# Mutating a nanobody against an XRE family regulator

The target is an XRE family transcriptional regulator from Actinomycetes: MTPEQISATRRLVGLTADQLGEKLSINPRTIRGWESGKYSPGPSALEALLDVRATHDVDFESCLEVAKGGDSVSFPEGDGDRPNGWWLAIAARVIDRYPSATFHWV

The starting nanobody, numbered sequentially along its chain: EVQLVESGGGQVETGGSLRLSCQASGSVSSIRAMAWFRQRPGKEREFVATIIISSGSTTYGSSVKGRFTISRDNAKSTVYLQMNSLKPEDTAVYYCYAKETSGPSWGQGTQVTVSS

A model of the two together, with the target as the first chain:
Amino acid sequence: MTPEQISATRRLVGLTADQLGEKLSINPRTIRGWESGKYSPGPSALEALLDVRATHDVDFESCLEVAKGGDSVSFPEGDGDRPNGWWLAIAARVIDRYPSATFHWV
Amino acid sequence: EVQLVESGGGQVETGGSLRLSCQASGSVSSIRAMAWFRQRPGKEREFVATIIISSGSTTYGSSVKGRFTISRDNAKSTVYLQMNSLKPEDTAVYYCYAKETSGPSWGQGTQVTVSS
């Protein structure tokens, strides 16, 4: 993955560098170094980043099916694993497909 | 490319149990997550359960949590859905889903019917 692809992936899943670092057990400065091109992620770190993306994709698919049916998409209260930014990124992806989709926090 | 084949569907009484299987074939090393979705009659597909292949981490839909268990056998490239305490509301076509590096794949589905 290029630095631009890493940065885009993090932003797509709605995590700050601090939140991604916590999720991967990696110093946020290292994540910023990946995104600037100063460092390259090792194979295990890249694997973990791709797994975060895959987790977000499953959550997105779930929410997309609700929106396809015309129902308001419910988001759980954000936590350390899936903070509010994670769910707002889901909402952005859903709106891209269904512009009139609505959302509510539970 | 990955192909997904579901099995284990059938008819069962309320309160009963079934175990679904989904076997992946093809470029299975690219699979990062597998999941079950279901489509109830007249409804859109809805999320049931997911498992992250590398870590084994699982997530469940609220309507099935505590009753359904997703598990994996990486040697067989297979995931399972153990469905206990089945209700008529669980009647649906159950679809296997895989998230690969390159994109999603869907199975053809297996029918589960829970009679009163």

Every structure and binding outcome here is a computational prediction, not a measurement.

## 1. Thr50Leu + Ile52Pro

Q: Is predicted binding worse or better with Thr50Leu + Ile52Pro in the binder's CDR2?

A: Much worse, so the starting design remains the reference. Leu50 keeps threonine's contact with target Val58, but Pro52 only grazes target Thr55, where isoleucine rested against both it and Asp51. Binder Tyr97 gains target Val58, while binder Arg45 loses its salt bridge to target Glu65. Proline may distort the loop, though either mutation could be responsible.

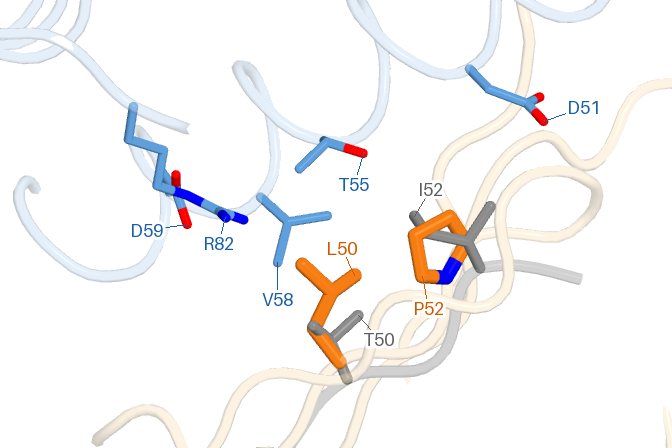
Thr50Leu + Ile52Pro near target Asp51, Thr55 and Val58, with old side chains gray, new ones orange and target residues blue. Dashes in these pictures mark polar contacts in a single prediction; a bond that most other predictions lack is treated as absent in the text.

## 2. Ala33Ile + Lys99Val

Q: Assume Ala33Ile + Lys99Val enter CDR1 and CDR3. Is binding predicted to drop?

A: No, it is predicted to rise, and this variant becomes the reference. Ile33 fits against target Ala54, Thr55 and Val58, a patch alanine hardly reached. Val99 still meets target Ala54 and Asp57, shedding both lysine's salt bridge to Asp57 and its nearness to the like-charged Arg53. Binder Arg32 gains target Ala54, although binder Thr50 and Ile52 loosen from target Val58 and Thr55, respectively. Better burial of nonpolar surface plausibly outweighs the losses.

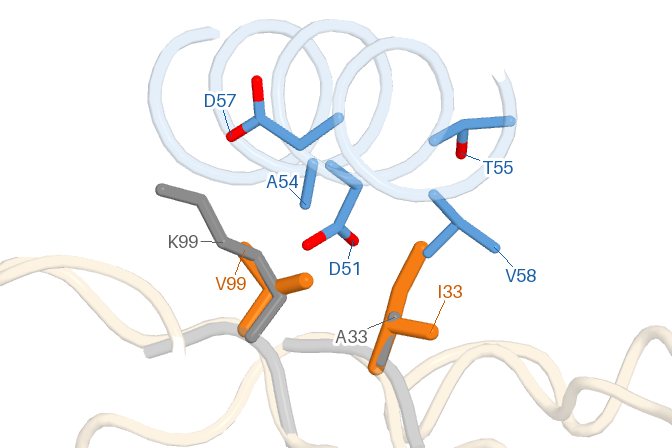
Ala33Ile + Lys99Val beside target Ala54, Thr55, Asp57 and Val58.

## 3. Arg32Phe + Tyr97Trp

Q: Should Arg32Phe + Tyr97Trp go into affinity maturation?

A: No; they seem to undermine predicted binding severely, and no reliable complex emerges. In the reference, CDR1's Arg32 forms salt bridges with target Glu47 and Asp51 and hydrogen-bonds to the Glu47 backbone. Phenylalanine can do neither. Tryptophan may also be too bulky where CDR3's Tyr97 meets target Val58 and Glu61.

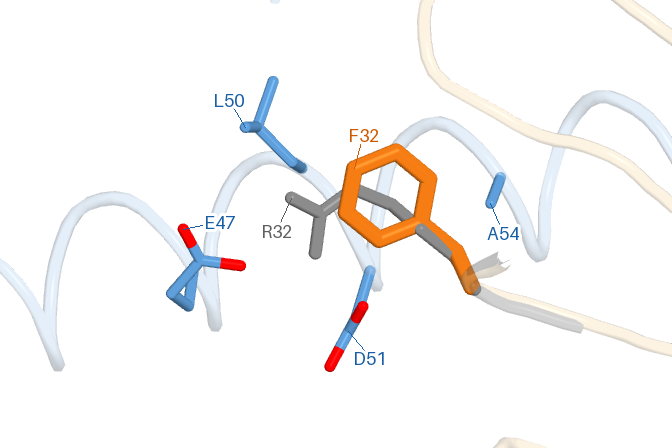
Arg32Phe, overlaid on the reference pose, near target Glu47, Leu50 and Asp51.

## 4. Arg32Met + Ser54Asn

Q: Would Arg32Met + Ser54Asn help or hurt the modelled interaction?

A: Hurt. Met32 preserves arginine's contacts with target Leu50 and Ala54 but none of its polar bonds. In CDR2, Asn54 hydrogen-bonds to target Glu47, whereas serine bonded to Asp51. That exchange probably cannot make up for the missing positive charge.

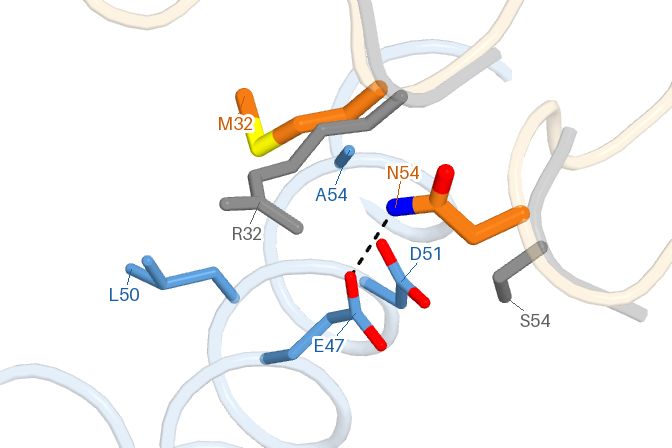
Arg32Met + Ser54Asn beside target Glu47, Leu50, Asp51 and Ala54.

## 5. Thr50Trp + Val99Ile

Q: Does computed binding get worse or better with Thr50Trp + Val99Ile?

A: Far worse, with no dependable placement on the target. Binder Thr50 only brushed target Val58, while binder Val99 lay against target Ala54 and Asp57. Both replacements are larger, so crowding is plausible, especially from tryptophan.

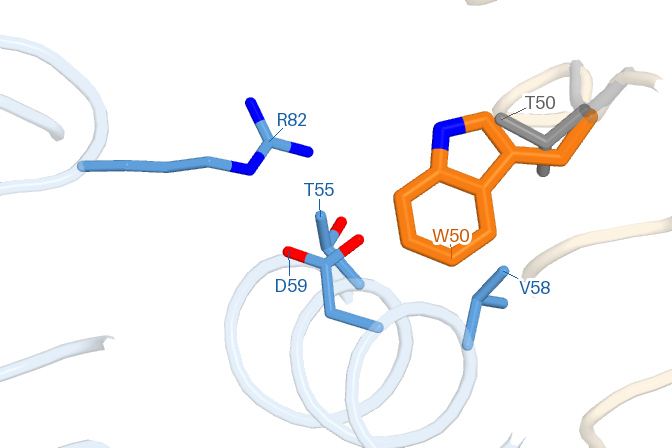
Thr50Trp, superimposed on the reference pose, near target Thr55, Val58, Asp59 and Arg82.

## 6. Val99Lys + Thr101Asp

Q: Suppose CDR3 receives Val99Lys + Thr101Asp. Is binding expected to fall?

A: Yes, it is expected to fall. Lys99 keeps contact with target Ala54 and Asp57 and restores the salt bridge to the latter, but framework Trp106 loses target Glu61. Neither threonine nor aspartate at binder position 101 touches the target steadily. An added salt bridge does not guarantee a gain.

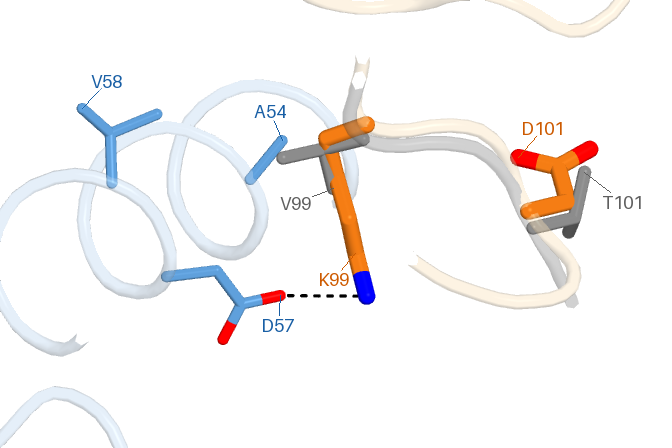
Val99Lys + Thr101Asp with target Ala54, Asp57 and Val58.

## 7. Tyr97Asp + Val99Ile

Q: Are Tyr97Asp + Val99Ile worth carrying forward?

A: No; predicted binding suffers greatly, and the binder's position becomes uncertain. Aspartate replaces the ring that lay against target Val58 and Glu61 with a negative charge, which Glu61 would likely repel. Ile99 was also in variant 5, so it may share the blame.

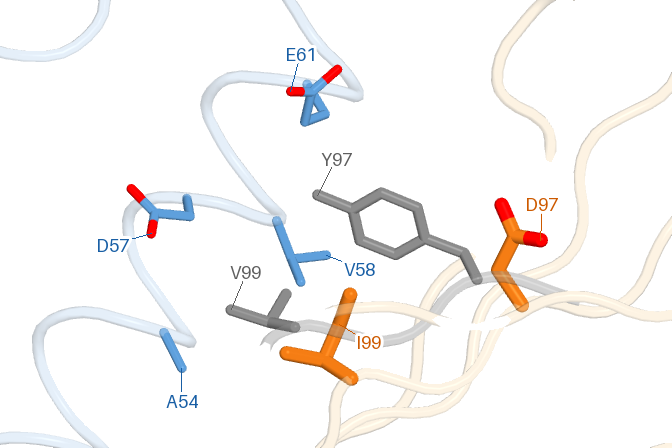
Tyr97Asp + Val99Ile near target Ala54, Asp57, Val58 and Glu61.

## 8. Ser54Thr + Tyr97Thr

Q: Would Ser54Thr + Tyr97Thr help or hurt predicted binding?

A: Hurt badly; no convincing binding arrangement is found. Thr54 retains a hydroxyl like the one serine offered target Asp51, but Thr97 lacks tyrosine's reach toward target Val58 and Glu61. Losing the ring seems the likelier cause, though it is not tested alone.

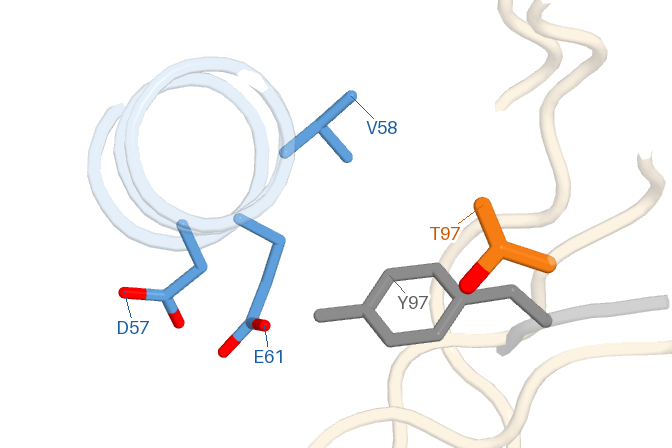
Tyr97Thr near target Asp57, Val58 and Glu61.

## 9. Ile52Leu + Val99Lys

Q: Is modelled binding worse or better with Ile52Leu + Val99Lys?

A: Neither; it is about unchanged, and the reference stays. Leu52 meets target Asp51 as isoleucine did. Lys99 forms a salt bridge with target Asp57 but approaches the positive Arg53, and both it and binder Arg32 lose target Ala54. Gains and losses may cancel.

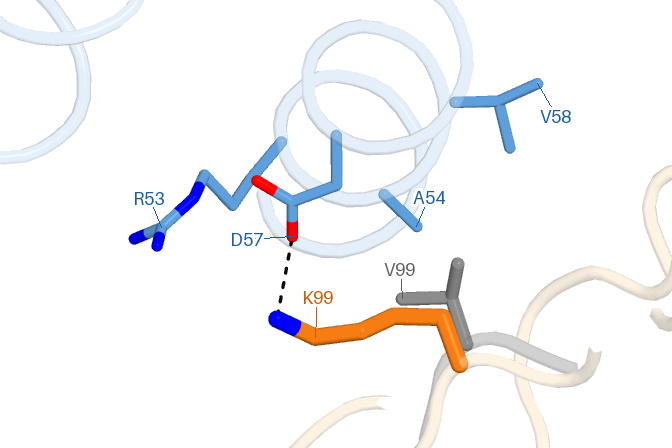
Val99Lys beside target Arg53, Ala54 and Asp57.

## 10. Arg32Gly + Val99His

Q: Assume Arg32Gly + Val99His are introduced. Is binding predicted to weaken?

A: Yes, sharply, and the complex cannot be modelled with confidence. Glycine removes the side chain that engaged target Glu47, Leu50, Asp51 and Ala54. Histidine's polar ring may also fit poorly where valine met target Ala54 and Asp57.

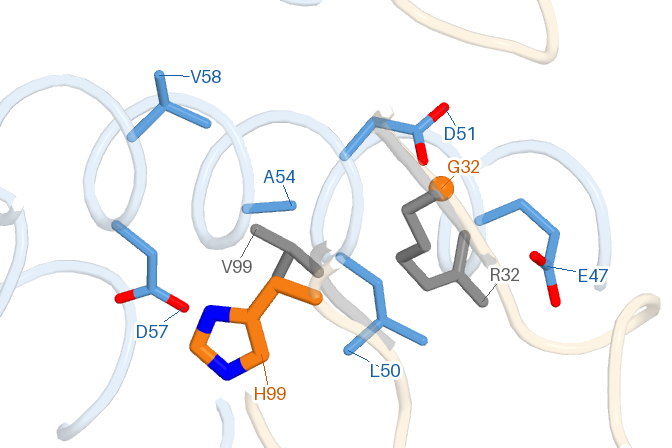
Arg32Gly + Val99His, laid over the reference pose, near target Glu47, Asp51, Ala54 and Asp57.

## 11. Thr50Ser + Gly103Ala

Q: Do Thr50Ser + Gly103Ala belong in the next round?

A: Yes; they seem to boost predicted binding, and this variant becomes the reference. The contacts do not explain why: Ser50 skims target Val58 just as threonine did, and CDR3 position 103 has no stable target contact before or after. Alanine might stiffen that loop.

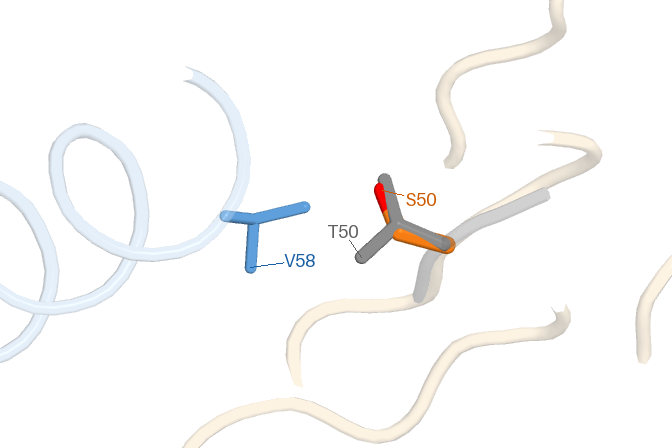
Thr50Ser beside target Val58.

## 12. Ile52Leu + Pro104Ala

Q: Would Ile52Leu + Pro104Ala help or hurt the computed interaction?

A: Help, making this the new reference. Leu52 keeps isoleucine's contact with target Asp51, and neither proline nor alanine at CDR3 position 104 engages the target steadily. Nearby, however, binder Thr101 now settles against target Leu50. Removing proline may let the loop adjust, although leucine could also contribute.

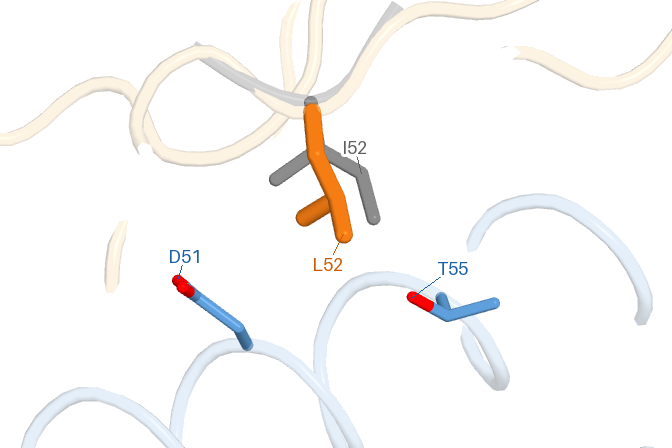
Ile52Leu beside target Asp51 and Thr55.

## 13. Arg32Val + Ile33Leu

Q: Is predicted binding worse or better with Arg32Val + Ile33Leu?

A: Worse. Val32 touches target Leu50, Asp51 and Ala54 but forfeits arginine's salt bridges and hydrogen bond. Leu33 keeps target Ala54 and Val58 while losing Thr55. Binder Ser54 switches its hydrogen bond from target Asp51 to Glu47, and binder Arg45 gains a backbone hydrogen bond with target Glu65, apparently too little compensation.

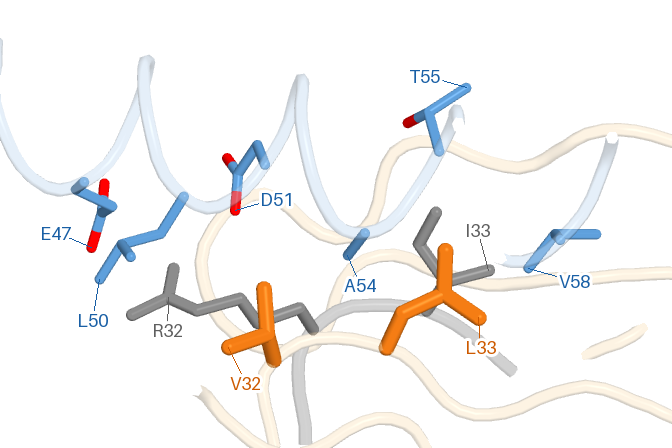
Arg32Val + Ile33Leu near target Glu47, Asp51, Ala54, Thr55 and Val58.

## 14. Leu52Val + Thr101Lys

Q: Suppose Leu52Val + Thr101Lys go in. Is binding expected to decline?

A: Yes, the prediction is for weaker binding. Val52 still reaches target Asp51, but Lys101 gives up threonine's contact with target Leu50, a nonpolar partner ill suited to a charge. That loss may matter more than the relief of binder Arg45 no longer lying near the like-charged target Lys68.

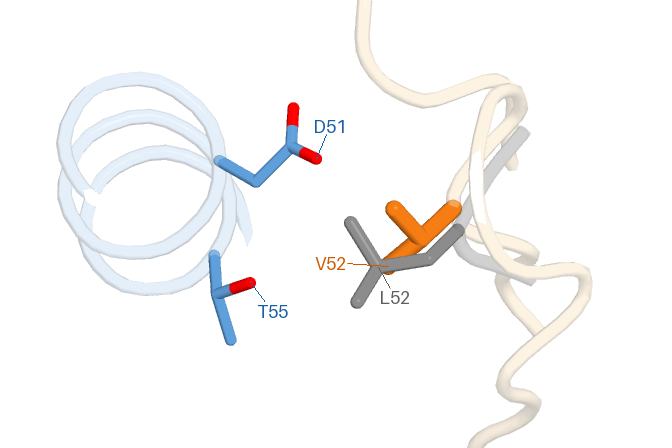
Leu52Val beside target Asp51 and Thr55.

## 15. Leu52Ser + Val99Thr

Q: Should Leu52Ser + Val99Thr be adopted?

A: No; they seem to cut predicted binding drastically. Ser52 scarcely reaches target Asp51, Thr99 keeps target Ala54 but loses Asp57, and binder Thr101 leaves target Leu50. Both mutations replace nonpolar groups with hydroxyls, probably loosening the fit along the target helix.

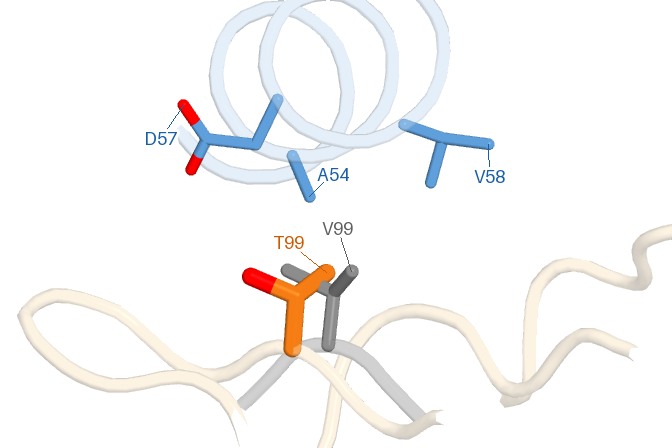
Val99Thr near target Ala54, Asp57 and Val58.

## 16. Arg32Ser + Tyr97Asn

Q: Would Arg32Ser + Tyr97Asn help or hurt predicted binding?

A: Hurt greatly, leaving no trustworthy model of the complex. Serine lacks arginine's length and charge for target Glu47 and Asp51, and asparagine lacks the ring that rested against target Glu61. Either loss might be enough.

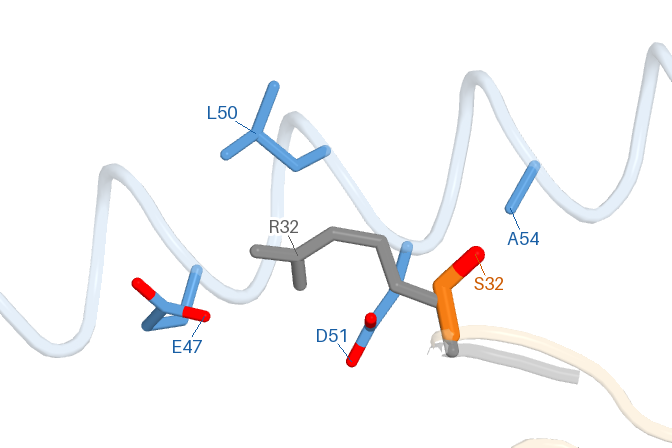
Arg32Ser, placed on the reference pose, near target Glu47, Leu50, Asp51 and Ala54.

## The best design and what the target wants

Variant 12 is the best overall, with a confidently modelled interface and far better predicted binding than the start. It carries Ala33Ile + Thr50Ser + Ile52Leu + Lys99Val + Gly103Ala + Pro104Ala.

Its sequence: EVQLVESGGGQVETGGSLRLSCQASGSVSSIRIMAWFRQRPGKEREFVASILISSGSTTYGSSVKGRFTISRDNAKSTVYLQMNSLKPEDTAVYYCYAVETSAASWGQGTQVTVSS

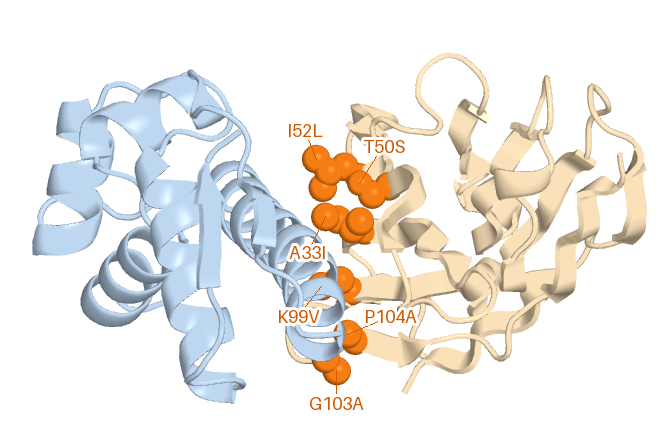
The whole final complex, with the target pale blue, the binder pale orange and side chains that differ from the start as orange spheres.

The predictions favor a binder that covers the target's helical face from Glu47 to Gly69, pairing a positive charge at one end with close nonpolar contacts along the middle. Binder Arg32 supplies that charge to target Glu47 and Asp51, with binder Ser54 hydrogen-bonding alongside. Binder Ile33 and Val99 provide branched nonpolar side chains around target Ala54, while binder Leu52 meets target Asp51 and binder Thr101 meets target Leu50.

Farther along, the predictions favor keeping binder Tyr97 against target Glu61. The framework's Phe37, Phe47 and Trp106 cover target Val58, Glu61 and Ser62, and its Arg45 pairs with target Glu65, though none of these framework residues is varied. Small residues suit binder position 50, and alanines at 103 and 104 accompany gains without steady target contact.

The predictions argue against replacing binder Arg32 or Tyr97, adding bulk at 50, using proline or serine at 52, or putting a charge at 101. At 99, lysine can be tolerated, but no alternative tried improves on valine. Because every mutation comes paired with another, these preferences for single positions remain inferences.